Student: The target is an HTH araC/xylS-type domain-containing protein from Paenibacillus: MTGQSSLRRSIEQSVVPALSARDRFRLVIRYMEDNMGEKLTRQQLAGLLFLHPSYFNRAFKQVYGMSSIQMLRTLRLRRAVQLLEESDHTLEQIAAACGFGEANYFNKVFKERAGQTPGEYRNRMNLNRSVNE

The starting antibody Fv is: VH: EVQLVESGGGLVQPGGSLRLSCAASGFSIEDFPIHWVRQAPGKGLEWVASIDVLFSLTYYADSVKGRFTISADTSKNTAYLQMNSLRAEDTAVYYCARPDNPDTKLGFAYWGQGTLVTVSS VL: DIQMTQSPSSLSASVGDRVTITCRASQSIGNSLAWYQQKPGKAPKLLIYSASTLQSGVPSRFSGSRSGTDFTLTISSLQPEDFATYYCQQDPNTRIITFGQGTKVEIK

Predicted complex (target, then binder):
């Protein structure tokens, strides 16, 4: 499941890609979305497209305005927001499902980005929903 | 490449309204907070408003709260600043800006060229 | 509200001079401070964020430091392209962003 083959690397040296860079990177985004609960490395993500990691890093940032690892964190946070709003999952369950591991780390990362804890966010969204009903 | 392009500035009478646009390219506005910063002629920089689409968060400077509304249309990859009840002191060049990466709260690495709003009789 | 006092408002300097600009917060803001350069007719350019971290592509003659609520931008050896106006910026709680009043650096 997790190994990258030397065959992939050999192919990337000799083959002109059939898809645009944006279309190929959408495959990487989909992979991140489907597998965010697991540890994902830059090497694994570049390997999906048969690209050298340094070229992948530059090309990905040129297309999306951020590195692949920054994109992964953003996707994890977006999924966490969805779960906070749409489910009764505990913070521990959300942290594990989104790939943050433990709730303490999830709280830290979420607060750094959102300026509030996941619990505070959920309370704010629940209060807003009650007021609008 | 990352670009921000403001538009919608112009001459407007006191009490009037304008909507500014910040068209983004090279990234999705779903992923980065977007900020509006203005600069009156010969004056310093003043933060106006921010939107963080990911967390459904908006923030406003006290000087514009209740009169200005920041919003986003993700399908057009564009942020907006709706300015109502305009006053002479709102006259400024309006910039939109974004941090270098979505995790950086402070430090706007990318700026548009600015659009001039003149509020005058 | 947190106030930023930036000083001096202007200064005159020669190429090669060491230039120091100070921004003082009215209360603790941690390292939540950035520095910008702005030339006439242009948008601001980010120099430093998180008090001391140099933005990619910014020359190493620029540095930032913090002592309590006092923040300093230093240009170790002023170059001709460094004549501009400089601003500090804070956002200690992600709700209120404030810029300093600016420091104009002019050729002596």
């Amino acid at each position: 499941m997790t190994g990258q083959s030397s065959l992939r690397r050999s192919i990337e040296q000799s083959v002109v890609p059939a898809l645009s860079a944006r279309d190929r990177f959408r495959l990487v985004i989909r992979y991140m979305e489907d597998n965010m609960g697991e540890k994902l490395t830059r090497q694994q993500l570049a390997g999906l497209l048969f690209l050298h990691p340094s070229y992948f890093n530059r090309a990905f940032k040129q297309v999306y305005g951020m590195s692949s690892i920054q994109m992964l964190r953003t996707l994890r946070l977006r999924r966490a927001v969805q779960l906070l709003e749409e489910s009764d999952h505990t913070l521990e369950q959300i942290a594990a499902a989104c790939g943050f591991g433990e709730a303490n780390y999830f709280n830290k990362v979420f607060k750094e980005r959102a300026g509030q804890t996941p619990g505070e966010y959920r309370n704010r969204m629940n209060l807003n929903r009650s007021v609008n009903e | 490449e990352v670009q921000l392009v403001e538009s919608g500035g112009g001459l407007v009478q006191p009490g009037g309204s304008l909507r500014l646009s910040c068209a983004a390219s090279g990234f999705s506005i779903e992923d980065f907070p977007i900020h509006w910063v203005r600069q009156a002629p010969g004056k310093g920089l003043e933060w106006v408003a921010s939107i963080d689409v990911l967390f459904s968060l908006t923030y406003y400077a006290d000087s514009v709260k209740g009169r200005f509304t920041i919003s986003a249309d993700t399908s057009k990859n564009t942020a907006y600043l709706q300015m109502n009840s305009l006053r002479a002191e709102d006259t400024a060049v309006y910039y939109c800006a974004r941090p270098d990466n979505p995790d950086t709260k402070l430090g706007f690495a990318y700026w548009g060229q600015g659009t001039l709003v003149t509020v005058s009789s | 509200d947190i106030q930023m006092t930036q000083s001096p408002s202007s200064l005159s300097a020669s190429v090669g001079d060491r230039v120091t600009i100070t921004c003082r917060a009215s209360q603790s803001i941690g390292n939540s401070l950035a520095w910008y350069q702005q030339k006439p007719g242009k948008a601001p350019k980010l120099l430093i964020y998180s008090a001391s971290t140099l933005q990619s592509g910014v020359p190493s003659r620029f540095s930032g430091s913090r002592s309590g609520t006092d923040f300093t931008l230093t240009i170790s050896s002023l170059q001709p392209e460094d004549f501009a106006t400089y601003y500090c910026q804070q956002d200690p709680n992600t709700r209120i962003i404030t810029f300093g009043q600016g420091t104009k650096v002019e050729i002596k």

Tutor: Every structure and binding effect here is a prediction from modelled interfaces, not a measurement.

Student: Numbering each chain sequentially, with H: for heavy, L: for light and no prefix for the target, what does H:serine 56 to arginine do?

Tutor: It is predicted to boost binding. H:Ser56, in CDR-H2, has a backbone hydrogen bond with Arg124. Arginine instead forms a salt bridge with Glu85, probably helped by its length and positive charge. This becomes the best design so far.

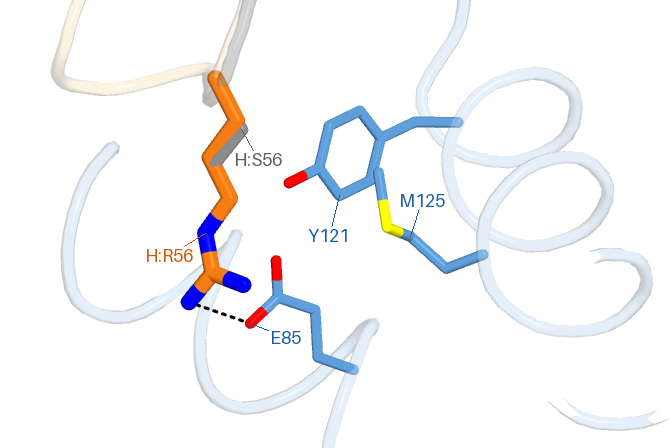
H:serine 56 to arginine near Glu85, with the old side chain gray, the new one orange and target residues blue. Dashes in these pictures mark polar contacts in a single prediction; some don't hold up in repeat predictions, and the text doesn't count them.

Student: What about H:leucine 54 to tyrosine, in the same loop?

Tutor: That is predicted to be strongly deleterious, so leucine stays. Leucine rests against Arg78. Tyrosine keeps that contact, hydrogen-bonds to the Arg78 backbone and reaches Val81. However, H:Gly26 loses its backbone bond to Gly65, and H:Asp31 leaves Thr74. The bulky ring may shift neighboring CDR-H1.

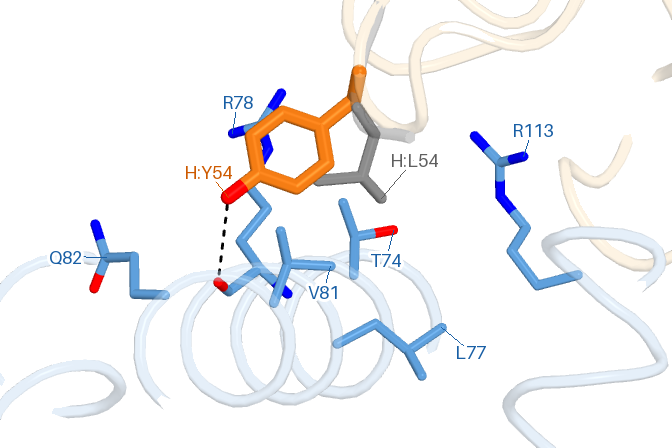
H:leucine 54 to tyrosine beside Arg78 and Val81.

Student: And H:proline 33 to valine with H:proline 102 to alanine?

Tutor: Together they are predicted to diminish binding sharply, and both prolines stay. Position 33 only grazes Arg113 either way. In CDR-H3, alanine lacks the backbone hydrogen bond H:Pro102 makes with Arg113, and H:Asp103 loses its salt bridge to Arg73. Proline's rigidity may hold these loops in shape, though neither mutation is isolated.

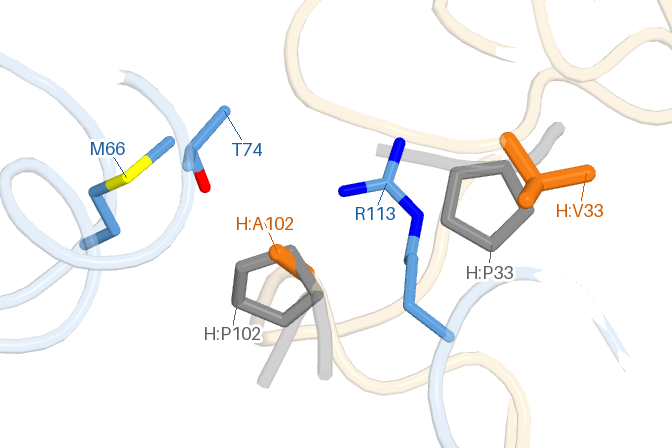
H:proline 33 to valine and H:proline 102 to alanine near Thr74 and Arg113.

Student: How does H:phenylalanine 27 to serine fare with H:leucine 54 to asparagine?

Tutor: The pair is predicted to be highly deleterious and is dropped. H:Phe27 brushes Tyr64 and Gly65, whereas serine makes no stable contact. H:Asn54 stays against Arg78 and adds a hydrogen bond to it, and H:Asn101 gains one to Gln70. These apparently cannot offset the damage, which includes losing the bond between H:Gly26 and Gly65.

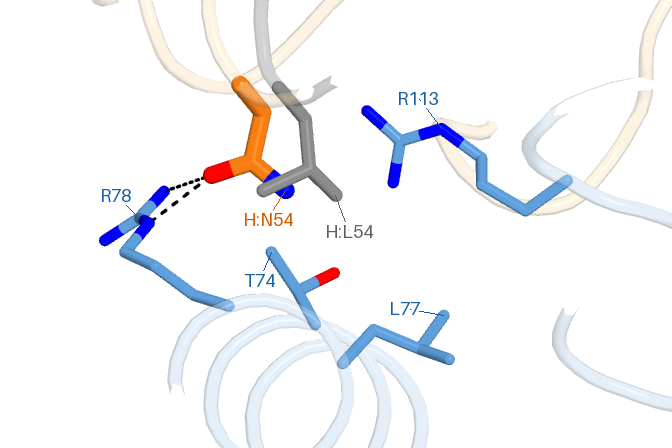
H:leucine 54 to asparagine beside Thr74 and Arg78.

Student: What happens with H:aspartate 31 to tyrosine?

Tutor: It is predicted to be neutral, and aspartate stays. The salt bridge to Arg78 becomes a hydrogen bond, while the ring adds Met71 and Leu75 to the existing contacts with Met66 and Thr74. Broader packing may compensate for the lost charge pair.

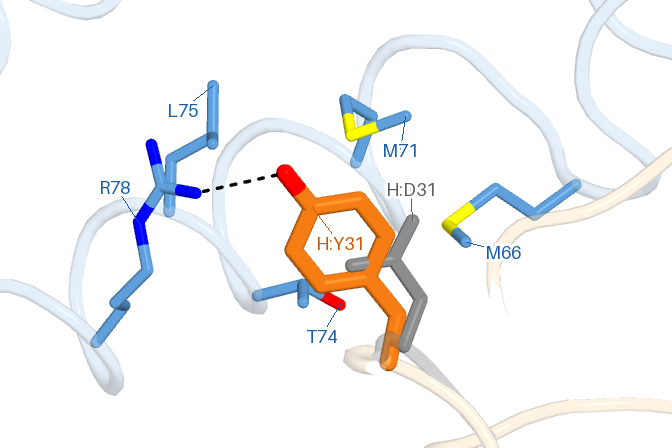
H:aspartate 31 to tyrosine among Met71, Thr74, Leu75 and Arg78.

Student: Suppose we combine H:phenylalanine 27 to histidine and H:phenylalanine 55 to tyrosine?

Tutor: That variant is predicted to diminish binding greatly and is set aside. H:His27 loses the light contact with Tyr64 and Gly65. H:Phe55 nestles among Leu77, Val81, Phe110, Arg113 and Ala114; tyrosine loses Leu77 but gains a backbone bond to Arg124. The backbone bonds of H:Gly26 to Gly65 and H:Asp31 to Arg113 also go. A hydroxyl may suit this largely nonpolar pocket poorly, but either mutation could be responsible.

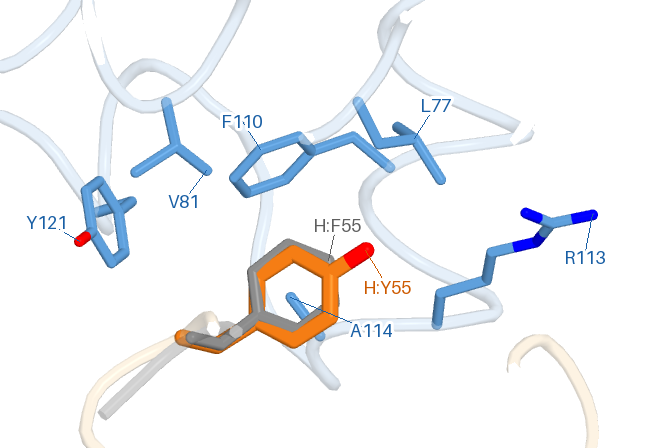
H:phenylalanine 55 to tyrosine among Leu77, Val81 and Phe110.

Student: What of H:asparagine 101 to leucine, in CDR-H3?

Tutor: The mutation is predicted to be deleterious, so asparagine remains. Both side chains lie against Gln70, but with leucine H:Gly26 loses its bond to Gly65. An amide may be the better neighbor for glutamine, although the local contacts explain little.

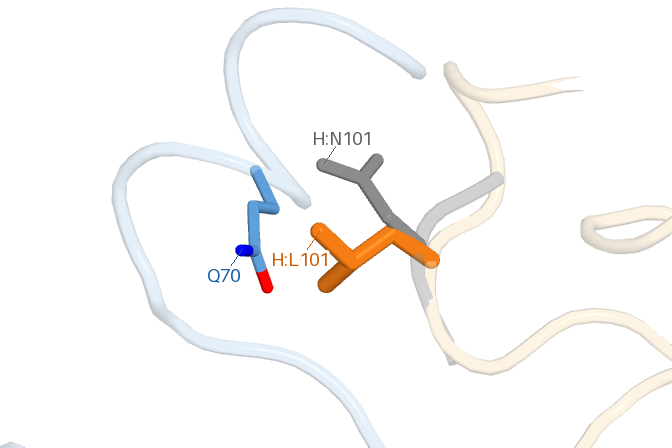
H:asparagine 101 to leucine beside Gln70.

Student: And H:arginine 56 to glutamine?

Tutor: This one is predicted to be neutral, and arginine is kept. Glutamine replaces the Glu85 salt bridge with a hydrogen bond and adds a backbone bond to Arg124. Reaching Glu85 with a hydrogen-bond donor therefore seems to matter more than carrying a charge.

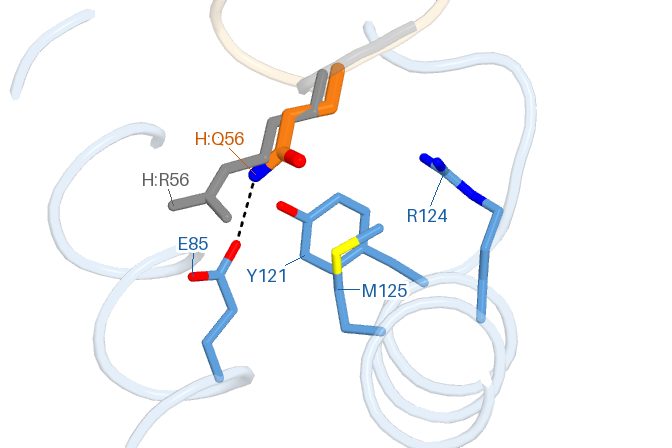
H:arginine 56 to glutamine near Glu85 and Arg124.

Student: How about H:leucine 54 to isoleucine plus H:arginine 56 to phenylalanine?

Tutor: They are predicted to diminish binding severely, and neither is kept. Isoleucine only skims Arg78 and its neighbors, where leucine sits snugly. Phenylalanine grazes Glu85 and Tyr121 and cannot form the salt bridge. Either loss could contribute.

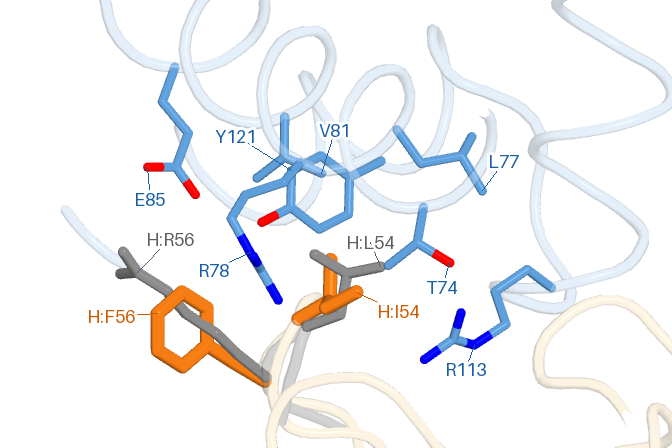
H:leucine 54 to isoleucine and H:arginine 56 to phenylalanine near Arg78, Glu85 and Tyr121.

Student: What comes of H:glycine 26 to methionine with H:proline 102 to aspartate?

Tutor: This combination is predicted to be very deleterious and is discarded. The backbone bonds from position 26 to Gly65 and from 102 to Arg113 give way to faint contacts, with Val63 and Tyr64 for methionine and Gln70 for aspartate. H:Phe55 also leaves Leu77, and H:Asn101 leaves Gln70. Glycine and proline have unusual backbone preferences, so replacing them may reshape the loops.

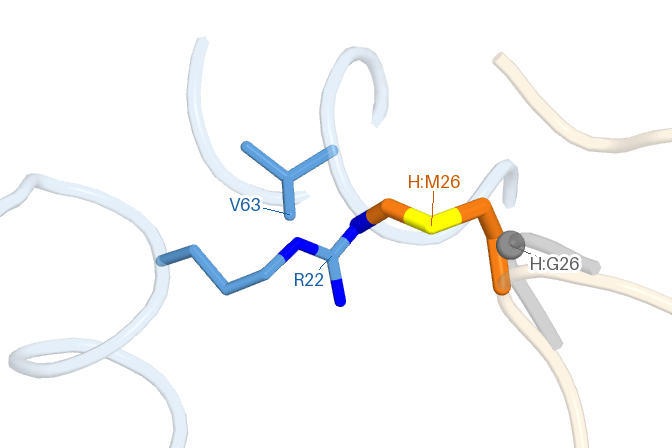
H:glycine 26 to methionine near Arg22 and Val63, with the old binder laid onto the new pose.

Student: And H:phenylalanine 55 to valine alone?

Tutor: It is predicted to diminish binding drastically, so phenylalanine stays. No reliable bound arrangement emerges, leaving the new contacts unknown. Valine is presumably too short to fill the space the ring occupies among Leu77, Val81 and Phe110.

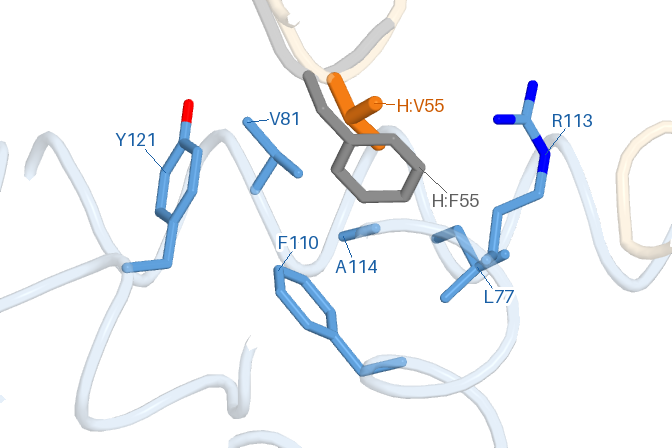
H:phenylalanine 55 to valine near Leu77, Val81 and Phe110, with the variant laid onto the earlier design's pose.

Student: What about H:phenylalanine 32 to valine with H:leucine 57 to glutamine?

Tutor: The pair is predicted to be beneficial and becomes the best design so far. Valine loosens the contact H:Phe32 has with Met66. Where leucine simply leans on Ala114, glutamine hydrogen-bonds to its backbone. H:Glu1 also gains a backbone bond to Gln62, H:Val2 meets Gly65, and H:Pro33 settles against Arg113. The smaller side chain might let the binder reseat, or the new polar bond might help; the credit cannot be divided.

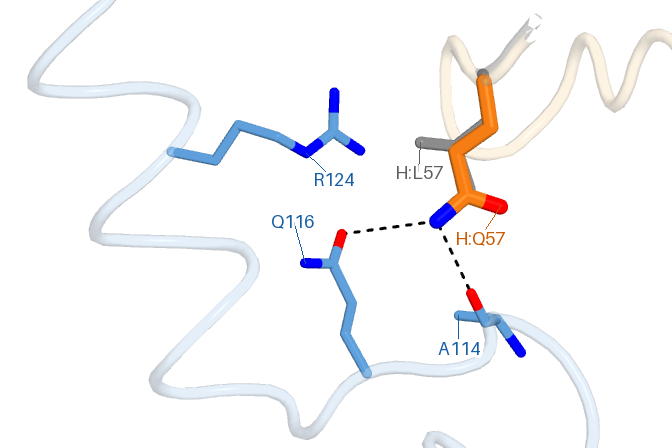
H:leucine 57 to glutamine near Ala114, Gln116 and Arg124.

Student: On that design, what does H:leucine 54 to valine do?

Tutor: It is predicted to diminish binding, and leucine is retained. Valine still contacts Arg78, and a few contacts appear elsewhere, including H:Asp31 with Met71. But the backbone bonds from H:Glu1 to Gln62 and H:Gly26 to Gly65 disappear. Leucine's particular shape may help position the whole binder.

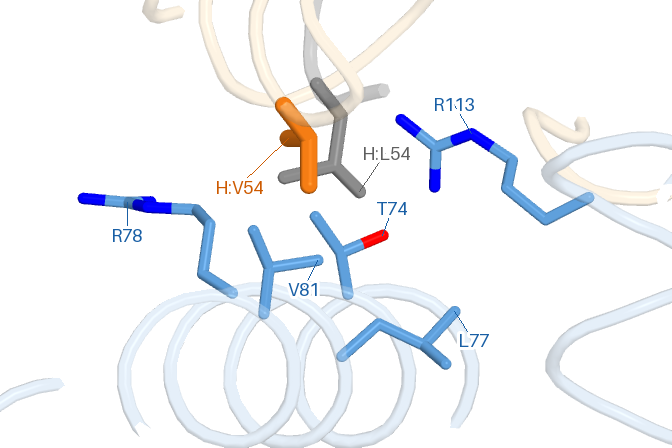
H:leucine 54 to valine beside Arg78 and Val81.

Student: And H:aspartate 31 to tyrosine together with H:lysine 105 to arginine?

Tutor: These are predicted to boost binding, and both join the best design so far. Tyrosine trades the Arg78 salt bridge for a hydrogen bond and packing, and contacts Met71 in place of Met66. H:Lys105 lies against Glu112 and bonds to its backbone, whereas arginine only brushes Glu112 and Arg113. Hydrogen bonds from H:Glu30 to Arg78 and L:Arg95 to Ala114 are lost too, so the contacts do not readily explain the gain. Tyrosine alone is predicted to be neutral in variant 5, but the background differs, so arginine cannot simply take the credit.

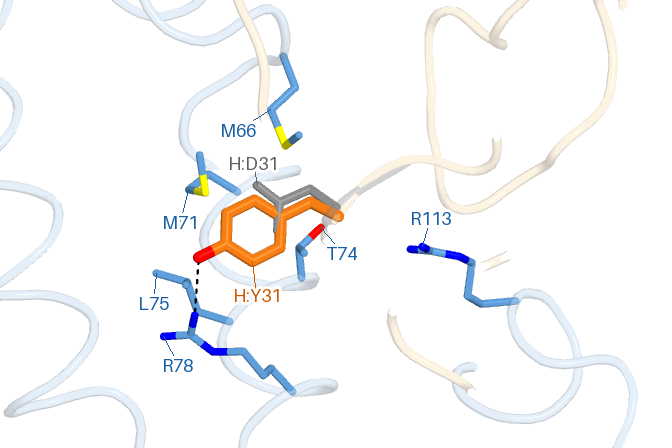
H:aspartate 31 to tyrosine among Met71, Thr74 and Arg78.

Student: How does H:phenylalanine 55 to methionine do with H:arginine 56 to threonine?

Tutor: That variant is predicted to be strongly deleterious and is not carried forward. Methionine keeps Val81, Phe110 and Arg113 but loses Leu77 and Ala114, and its backbone bond moves from Arg124 to Tyr121. Threonine loses both Glu85 and Arg124, and L:Arg95 its bond to Arg113. New contacts from H:Leu54 and H:Tyr59 apparently cannot compensate.

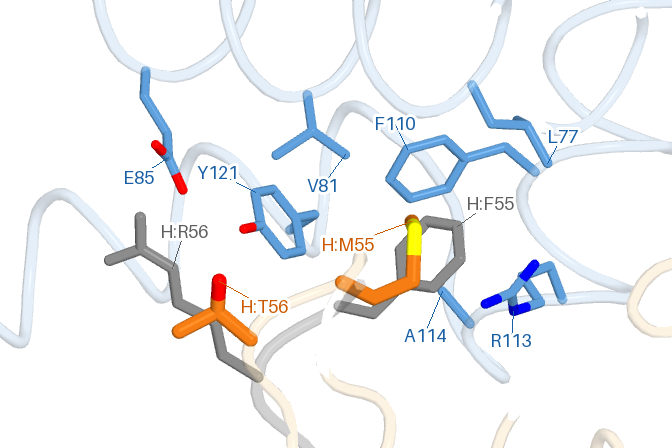
H:phenylalanine 55 to methionine and H:arginine 56 to threonine near Val81, Glu85 and Phe110.

Student: What about H:glutamate 30 to leucine with H:aspartate 52 to serine?

Tutor: They are predicted to be neutral, so the best design so far stands. Leucine rests on Arg78 in place of a salt bridge, and serine gives up the salt bridge to Arg113. Meanwhile H:Asn101 hydrogen-bonds to Gln70 and H:Pro102 presses against Arg113, perhaps making up the difference.

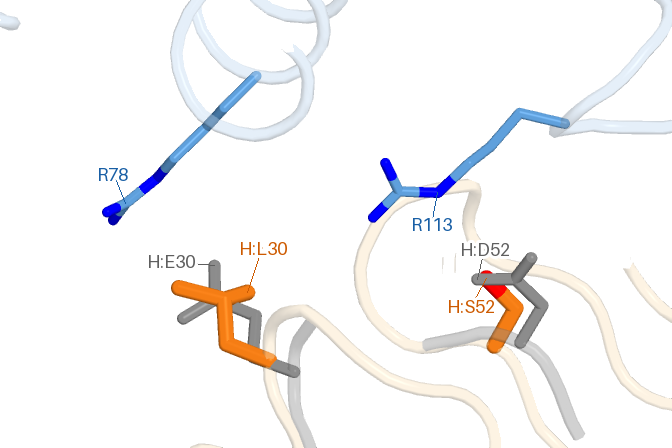
H:glutamate 30 to leucine and H:aspartate 52 to serine near Arg78 and Arg113.

Student: Which design is best overall?

Tutor: Variant 14, carrying H:Tyr31, H:Val32, H:Arg56, H:Gln57 and H:Arg105. It has a confidently modelled interface and is predicted to bind far better than the start: VH: EVQLVESGGGLVQPGGSLRLSCAASGFSIEYVPIHWVRQAPGKGLEWVASIDVLFRQTYYADSVKGRFTISADTSKNTAYLQMNSLRAEDTAVYYCARPDNPDTRLGFAYWGQGTLVTVSS VL: DIQMTQSPSSLSASVGDRVTITCRASQSIGNSLAWYQQKPGKAPKLLIYSASTLQSGVPSRFSGSRSGTDFTLTISSLQPEDFATYYCQQDPNTRIITFGQGTKVEIK

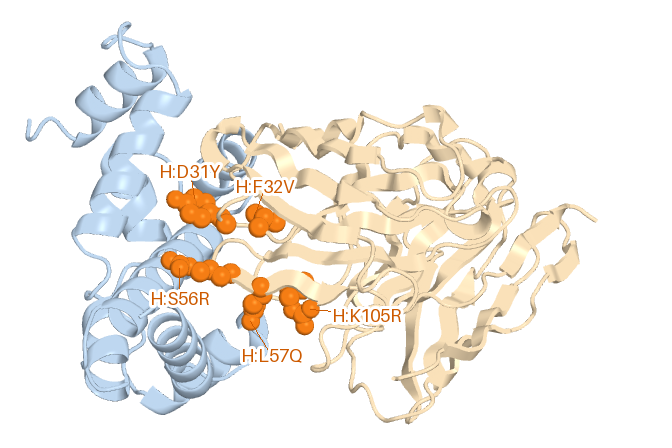
The final complex, with the target pale blue, the binder pale orange and side chains that differ from the start as orange spheres.

Student: So what does this target want from a binder?

Tutor: The predictions favor a heavy-chain interface centered on CDR-H2: H:Phe55 filling the pocket of Leu77, Val81 and Phe110, H:Leu54 against Arg78, and a long donor at 56, arginine or glutamine, reaching Glu85. H:Gln57 and H:Val32 are favored as a pair, as are H:Tyr31 and H:Arg105. H:Asn101 is preferred to leucine beside Gln70, while the salt bridges from H:Glu30 and H:Asp52 appear replaceable.

The predictions argue against shrinking the side chain at 55 or reshaping the one at 54. Combined mutations also suggest caution with H:Gly26, H:Phe27, H:Pro33 and H:Pro102. Avoid buying a local contact at the cost of the backbone bond to Gly65, whose loss repeatedly accompanies weaker predicted binding.